The site on this CarD family transcriptional regulator from Bacillota poses a mixed chemical problem. It presents a strand with backbone groups open to hydrogen bonding, amid hydrophobic side chains and charged loops and helices. A 63-residue minibinder has to cover the greasy parts without stranding the polar ones away from water.

Target sequence: MFEKGDLVTYGCKGVCEVKNITTLNLEGIPKDRLYYEMQSMVNAGSRIFSPVGQEEKNAMRAVLTKEEAEELLGQLPECRLCWEKDERRREETYRRIINHSDARGMLCMIRTITDYGRERVLEGRRMPAMDSRYLKAAEDNLYAELSIAMEIPRSAFKEYMAARMGELSGALQAL

Starting binder: MRYRIDMLKDYRVIESVEVDVDKEELVKIIYELIKKNPEADSLNVADLDSPDHRLQIIINFPQ

Structure prediction before any mutation:
């Protein structure tokens, strides 16, 4: 059970702050049920109410600690998804990863889609709209979480990750 | 104030209404939508007068 002030990820909504634990006084909703009242840190205008006791079902988990984030980033050389030719199958995989707030999965998505986009540019092509949309969604959620965990400003975090991925590519090419 | 209320099941909008009402009337409309859609697992209320409709309230129902 989370408490007021806790930072969590909430399924596809990404990082949220628990602002209160309260009942809802709204007709049609049971008044004896407790809800987390949360503020999205990805979409600052969104306020989310979610039943206490359904945290796992709603893919609600604590934001990674700094140590956990460092460990995750250490796995970057191994983070790859198998590229499915079928666009619908890729979208299903992306949706599952984002809906479950799967940090490693989102890191693998970002690396795989970014690498694929680079290859398409070399062939004179553009990234498909579907993959580009999910890349943005994964970046929005995962980078917000990691920037908090690693205490790096969100505004600087995308450049930090681009540099880290660039170092990986250079190392691989040297082999 | 203008609002859009979406009733959802499995991430799909099953009913959507737009209204221009005060908050007291909004609460009554939400109640009727909940009654009409017992299969819904969540609702979303968006303030259509906010920039890019960014101000939203999302309520996930107990399952």
């Amino acid at each position: 059970m989370f408490e007021k002030g806790d930072l969590v990820t909430y399924g596809c909504k990404g990082v949220c702050e628990v602002k209160n634990i309260t009942t809802l006084n709204l007709e049609g909703i049971p008044k004896d049920r407790l809800y987390y009242e949360m503020q999205s840190m990805v979409n600052a205008g969104s306020r989310i109410f979610s039943p206490v006791g359904q945290e796992e079902k709603n893919a609600m988990r604590a934001v990674l600690t700094k140590e956990e984030a460092e460990e995750l980033l250490g796995q970057l050389p191994e983070c790859r998804l198998c590229w499915e030719k079928d666009e619908r199958r890729r979208e299903e995989t992306y949706r599952r990863i984002i809906n479950h707030s799967d940090a490693r999965g989102m890191l693998c998505m970002i690396r795989t889609i970014t690498d694929y986009g680079r290859e398409r540019v070399l062939e004179g092509r553009r990234m498909p709209a579907m993959d580009s949309r999910y890349l943005k969604a994964a970046e929005d959620n995962l980078y917000a979480e990691l920037s908090i965990a690693m205490e790096i400003p969100r505004s600087a975090f995308k450049e930090y990750m681009a540099a880290r991925m660039g170092e990986l590519s250079g190392a691989l090419q040297a082999l | 104030m203008r609002y859009r209320i979406d009733m959802l099941k499995d991430y799909r909008v099953i009913e959507s209404v737009e209204v221009d009402v005060d908050k007291e009337e909004l609460v009554k409309i939400i109640y009727e939508l909940i009654k009409k859609n017992p299969e819904a697992d969540s609702l979303n209320v968006a303030d259509l007068d906010s920039p890019d409709h960014r101000l939203q309230i999302i309520i996930n129902f107990p399952q």

All structures and binding changes described here are computed predictions, not observations. At the start, the binder's fourth strand pairs with the target backbone, joining binder Gln56, Ile58 and Asn60 to target Gly45, Arg47 and Phe49. Each mutant is built on the best design so far and compared with it.

The I57S, F61L mutant is predicted to bind far worse than the starting design. Binder Ile57, on the pairing strand, rests against target Phe49, and Phe61, in the binder's tail, against target Ile29. Both mutations reduce nonpolar surface, a plausible cost, but the mutant cannot be placed reliably, so its contacts are unknown.

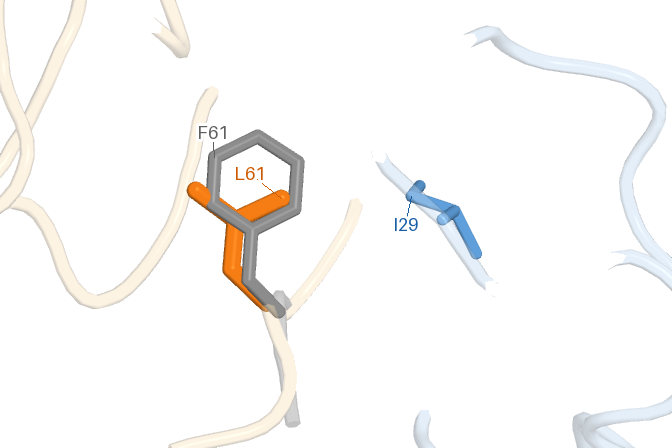
F61L beside target Ile29, with the old side chain gray, the new one orange and the target's residues blue. In every panel, a dashed line is a polar contact in that particular model; a bond that most other predictions lack is treated as absent in the text.

For Y11R with I58H, predicted affinity is down. In the starting binder, loop residue Tyr11 meets target Asn99, and Ile58 lies against target Lys13 and Ile48. More polar replacements may suit these surfaces poorly, though no dependable structure is available to check. The starting design stays.

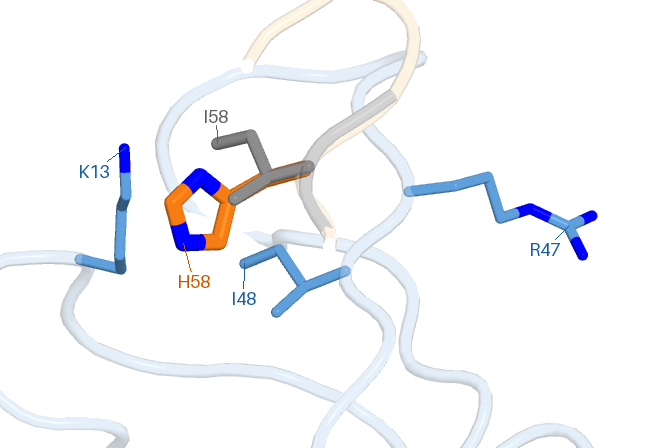
I58H with target Lys13, Arg47 and Ile48.

As for L55E with N60K, the binder is expected to bind far better. Its Lys60 gives up asparagine's hydrogen bond to target Tyr10, keeps the pairing with Phe49, adds a backbone hydrogen bond to Tyr35 and lies along Pro51 and Asn58. Binder Glu55 only grazes target Gly45, which leucine covered, and a charge may suit this loop position if it faces water. Binder Ile34 and Ile59 also move onto target Leu26. Neither mutation can take sole credit, and both are carried forward.

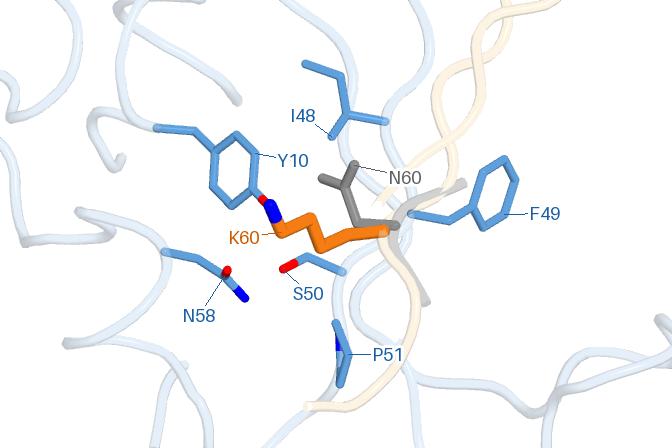
N60K among target Tyr10, Phe49, Pro51 and Asn58.

The I57L, K60R, F61E form is modelled to grip the target far less tightly. The binder's strand slips by one residue, with Leu57 taking over the pairing with target Arg47 and Phe49 from binder Ile58. Binder Glu61 forms a salt bridge with target Arg33, but binder Arg60 finds no lasting partner. The new charge pair apparently cannot make up for the changed register.

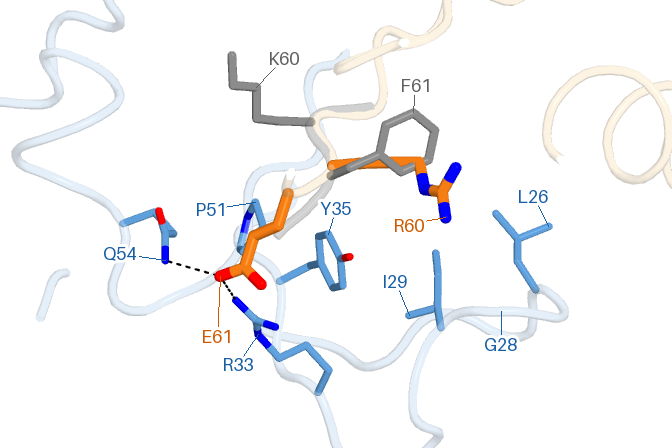
F61E and K60R near target Ile29, Arg33, Tyr35 and Pro51.

The binder bearing Y11F and I57T is predicted to engage less tightly than the best design so far. Its Phe11 still meets target Asn99 but lacks the hydroxyl that bonded to that residue's backbone. Its Thr57 stays against target Phe49 and adds a hydrogen bond to Arg47, which may not repay the lost hydroxyl and reduced nonpolar surface.

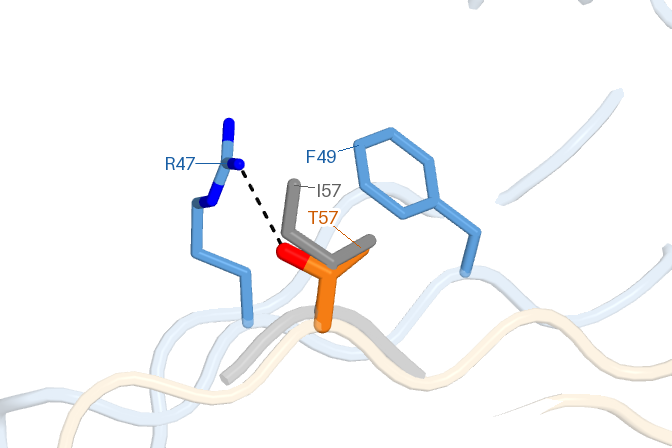
I57T beside target Arg47 and Phe49.

Carrying L43W and K60Y, the modelled complex appears far less stable. Trp43, on the binder's third strand, skims target Leu26 just as leucine does. Binder Tyr60 keeps its backbone bonds but turns from target Pro51 and Asn58 toward Tyr10 and Ile48. Binder Ile34 and Phe61 lose hold of target Leu26 and Ile29, suggesting that the added bulk disturbs the fit against that loop.

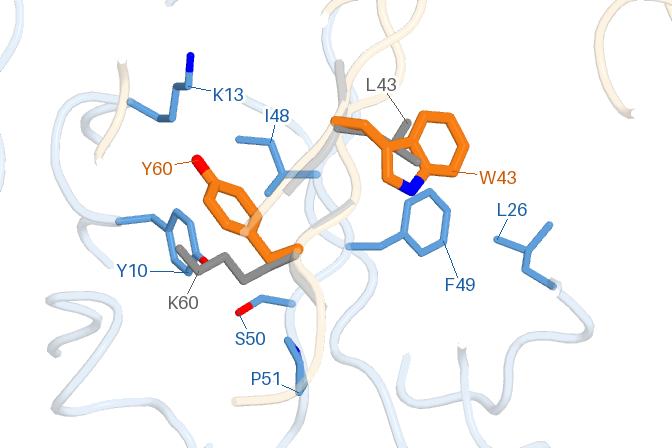
K60Y and L43W with target Tyr10, Leu26, Ile48 and Phe49.

Computed binding for the Y31R, R54Y, P62L mutant is far worse. Arg31, on the binder's helix, keeps contact with target Glu27. In the binder's loops, Tyr54 settles against target Asn43 and Leu62 reaches target Pro51 as well as Arg33. These local contacts do not explain the drop. It may instead reflect binder Ile59 leaving target Leu26 and binder Lys60 losing its backbone bond to target Tyr35.

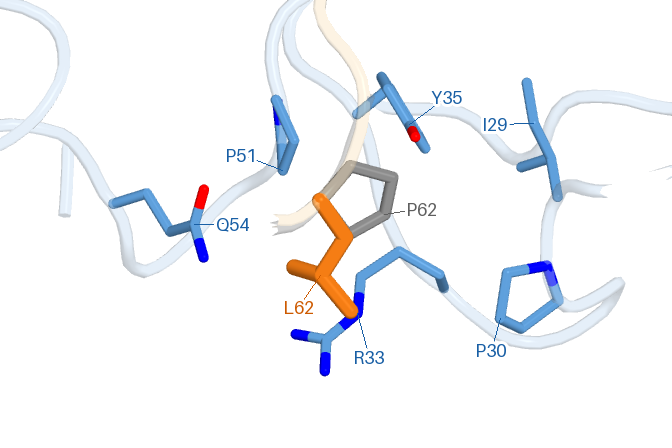
P62L near target Arg33, Tyr35 and Pro51.

With L43A and I58V, predicted affinity falls. Binder Ala43 no longer reaches target Leu26, while binder Val58 keeps the strand pairing and target Ile48 but loses Lys13. Neighbouring binder Ile59 also comes away from target Leu26 and Phe49. Shorter side chains probably leave the interface underfilled.

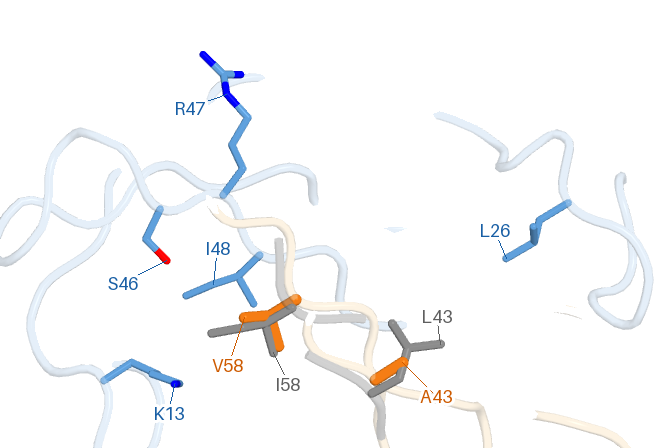
I58V and L43A with target Lys13, Leu26 and Ile48.

The Y31F, F61H form is expected to hold the target far more weakly. It removes a hydroxyl from the binder ring beside target Glu27 and puts a more polar ring where binder Phe61 meets target Ile29. Either could matter, and the mutant's placement is too uncertain to show what happens.

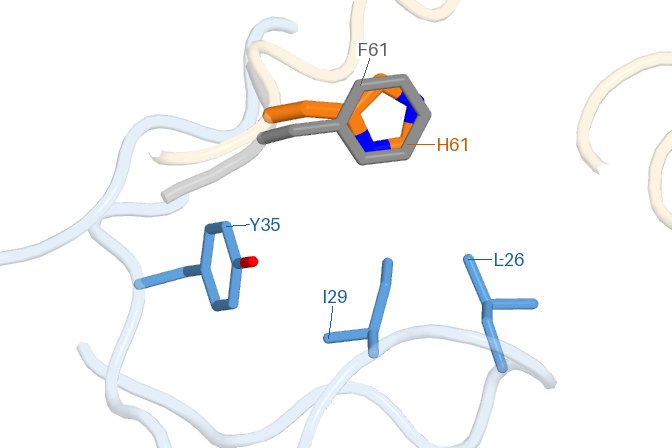
F61H near target Leu26, Ile29 and Tyr35.

Bearing L43I, Q56H and I59V, the binder is predicted to engage less tightly. It sits differently, and none of the three new residues keeps a consistent hold on the target. Gone are the backbone bonds from binder position 56 to target Gly45 and Arg47, and the hydrophobic contact from binder position 59 to target Leu26 and Phe49. Side-chain changes can apparently undo even backbone pairing.

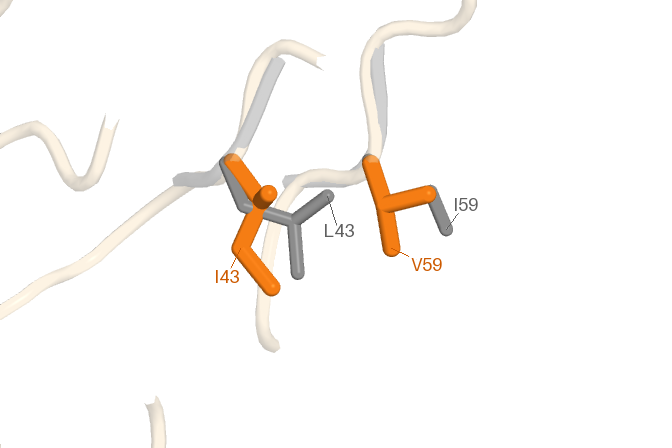
I59V and L43I, with the old binder laid onto the new pose and no target residue near enough to draw.

Carrying Y11F, I57T and I58F, the computed complex appears more stable than the best design so far. Binder Phe58 preserves the strand pairing and the contacts with target Lys13 and Ile48, and its larger ring also reaches Tyr10. Binder Phe11 now spreads over target Gly11 and Cys12 as well as Asn99, and binder Asp10 gains a backbone hydrogen bond to target Arg95. Because Y11F and I57T alone lose ground on the same parent, I58F accounts for the turnaround, probably by filling this patch more completely. All three are kept.

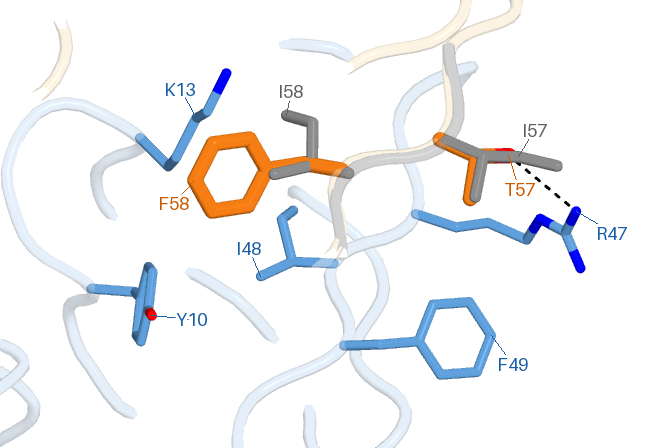
I58F and I57T with target Tyr10, Lys13, Arg47, Ile48 and Phe49.

As for I34R with A46V, the binder ends up with better predicted binding. On its helix, Arg34 trades isoleucine's contact with target Leu26 for a hydrogen bond to the backbone of Glu27, a natural job for a long, flexible donor. Val46, on the binder's third strand, has no persistent target contact, like the alanine before it, so any contribution is presumably indirect. Both are carried forward, their effects unseparated.

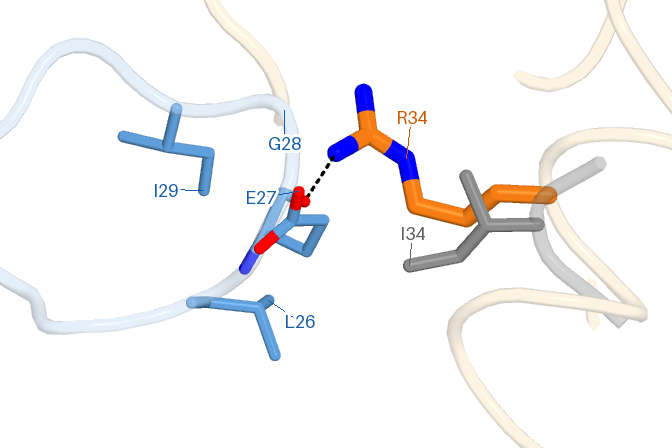
I34R beside target Leu26, Glu27, Gly28 and Ile29.

The N44H, K60A mutant is computed to bind about as well as the best design so far. Binder position 44 only brushes target Lys13 either way. Binder Ala60 loses target Pro51 and Asn58 but retains the backbone bonds to Tyr35 and Phe49, while the binder's tail gains contacts with target Gln54 and Ile29. The lysine side chain therefore seems dispensable in this setting. Neither mutation is adopted.

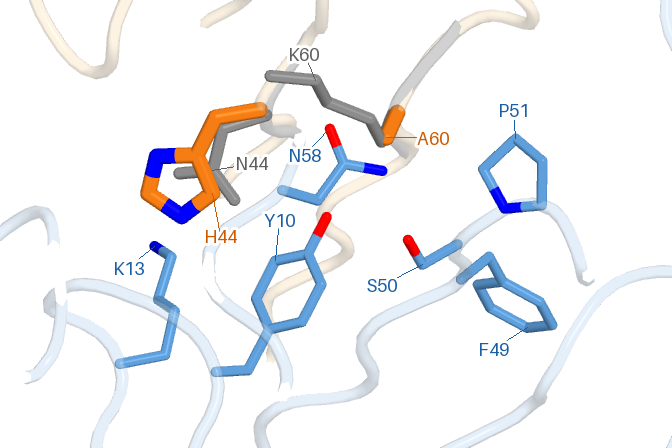
K60A and N44H with target Lys13, Phe49, Ser50, Pro51 and Asn58.

For L43I with F58M, expected affinity is down. Binder Met58 still covers target Lys13 and Ile48 but misses Tyr10, and the bond from binder Asp10 to target Arg95 disappears. This fits a preference for the phenyl ring, although binder Ile43 also loses a faint contact with target Leu26.

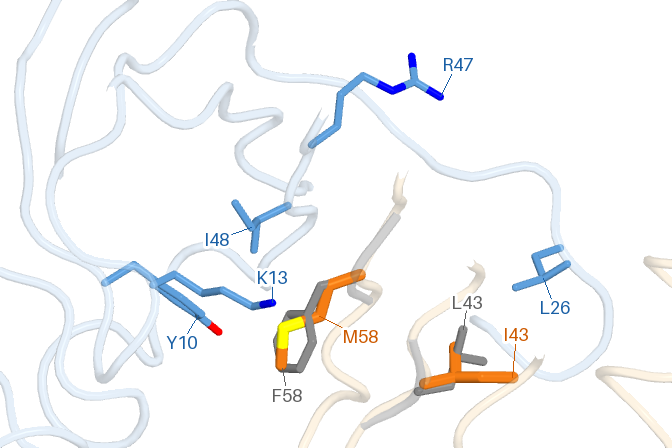
F58M and L43I with target Tyr10, Lys13, Leu26 and Ile48.

The Q56S, F61Y form is modelled to grip about as tightly as the best design so far. Binder Ser56 keeps the strand pairing and adds a hydrogen bond to target Ser46. Binder Tyr61 restores close contact with target Ile29, but binder Arg34 lets go of target Glu27. Gains and losses seem to cancel, and the design is unchanged.

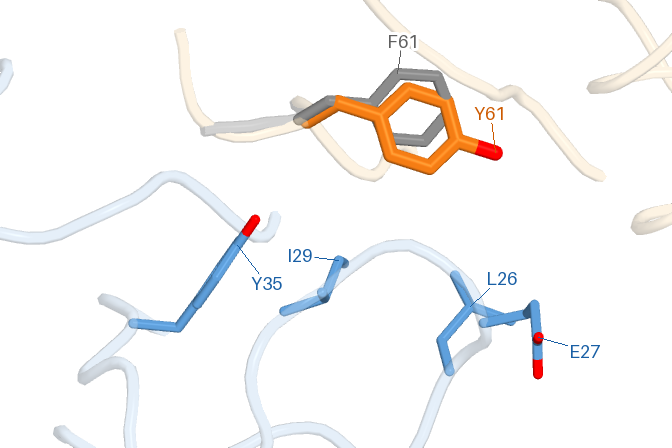
F61Y near target Leu26, Glu27, Ile29 and Tyr35.

The binder bearing F11R, F58L and K60Q is predicted to engage far less tightly. Its Arg11 bonds to the backbone of target Asn58 but abandons Gly11, Cys12 and Lys13. Its Leu58 loses target Tyr10 and Lys13, and its Gln60 lacks the backbone bond to target Tyr35. Removing both rings uncovers one continuous stretch of the target, a likely part of the cost.

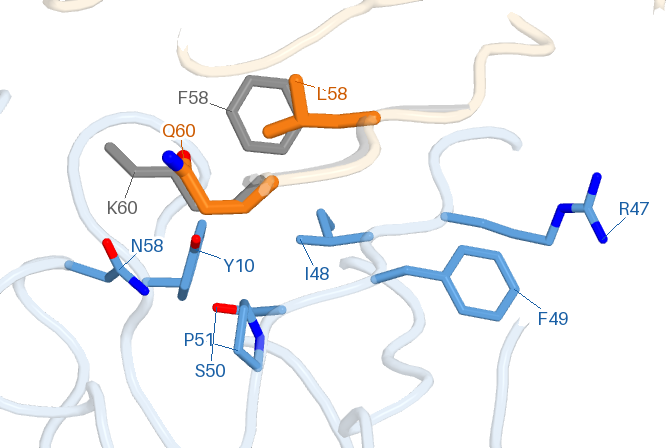
K60Q and F58L with target Tyr10, Ile48, Phe49, Pro51 and Asn58.

The best design overall carries Y11F, I34R, A46V, L55E, I57T, I58F and N60K. It is predicted to bind far better than the start, and its interface is modelled with confidence.

Final binder: MRYRIDMLKDFRVIESVEVDVDKEELVKIIYELRKKNPEADSLNVVDLDSPDHREQTFIKFPQ

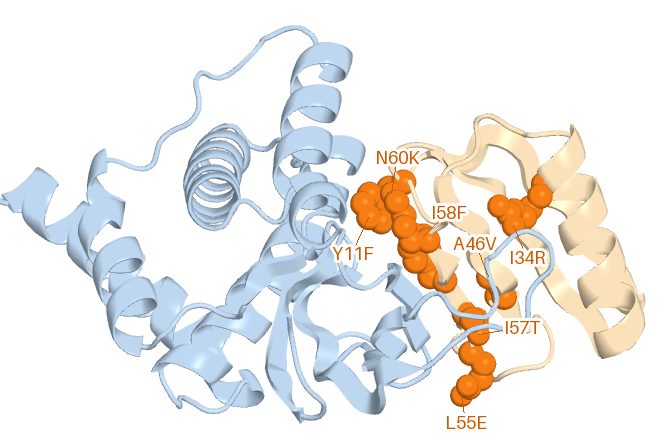
The final complex, with the target pale blue, the binder pale orange and side chains that differ from the start as orange spheres.

The predictions favor a binder strand held in register, with positions 56, 58 and 60 pairing to target Gly45, Arg47 and Phe49. The clearest side-chain preference is phenylalanine at binder position 58, spanning target Tyr10, Lys13 and Ile48, with binder Phe11 covering the adjoining surface. Binder position 56 accepts glutamine or serine, and position 60 accepts lysine or alanine, both of which keep the backbone bond to target Tyr35. Target Phe49 is covered by isoleucine or threonine at binder position 57 and isoleucine at 59. At the edges, the favored binder has Tyr31 and Arg34 against target Glu27, and glutamate at its own position 55.

The predictions argue against smaller or more polar residues at binder position 58, arginine at 11, tyrosine or arginine at 60, and replacing the phenylalanine or tyrosine ring at 61, though each warning comes from combined mutations. They also disfavor gaining a hydrogen bond or salt bridge at the price of strand register or hydrophobic cover.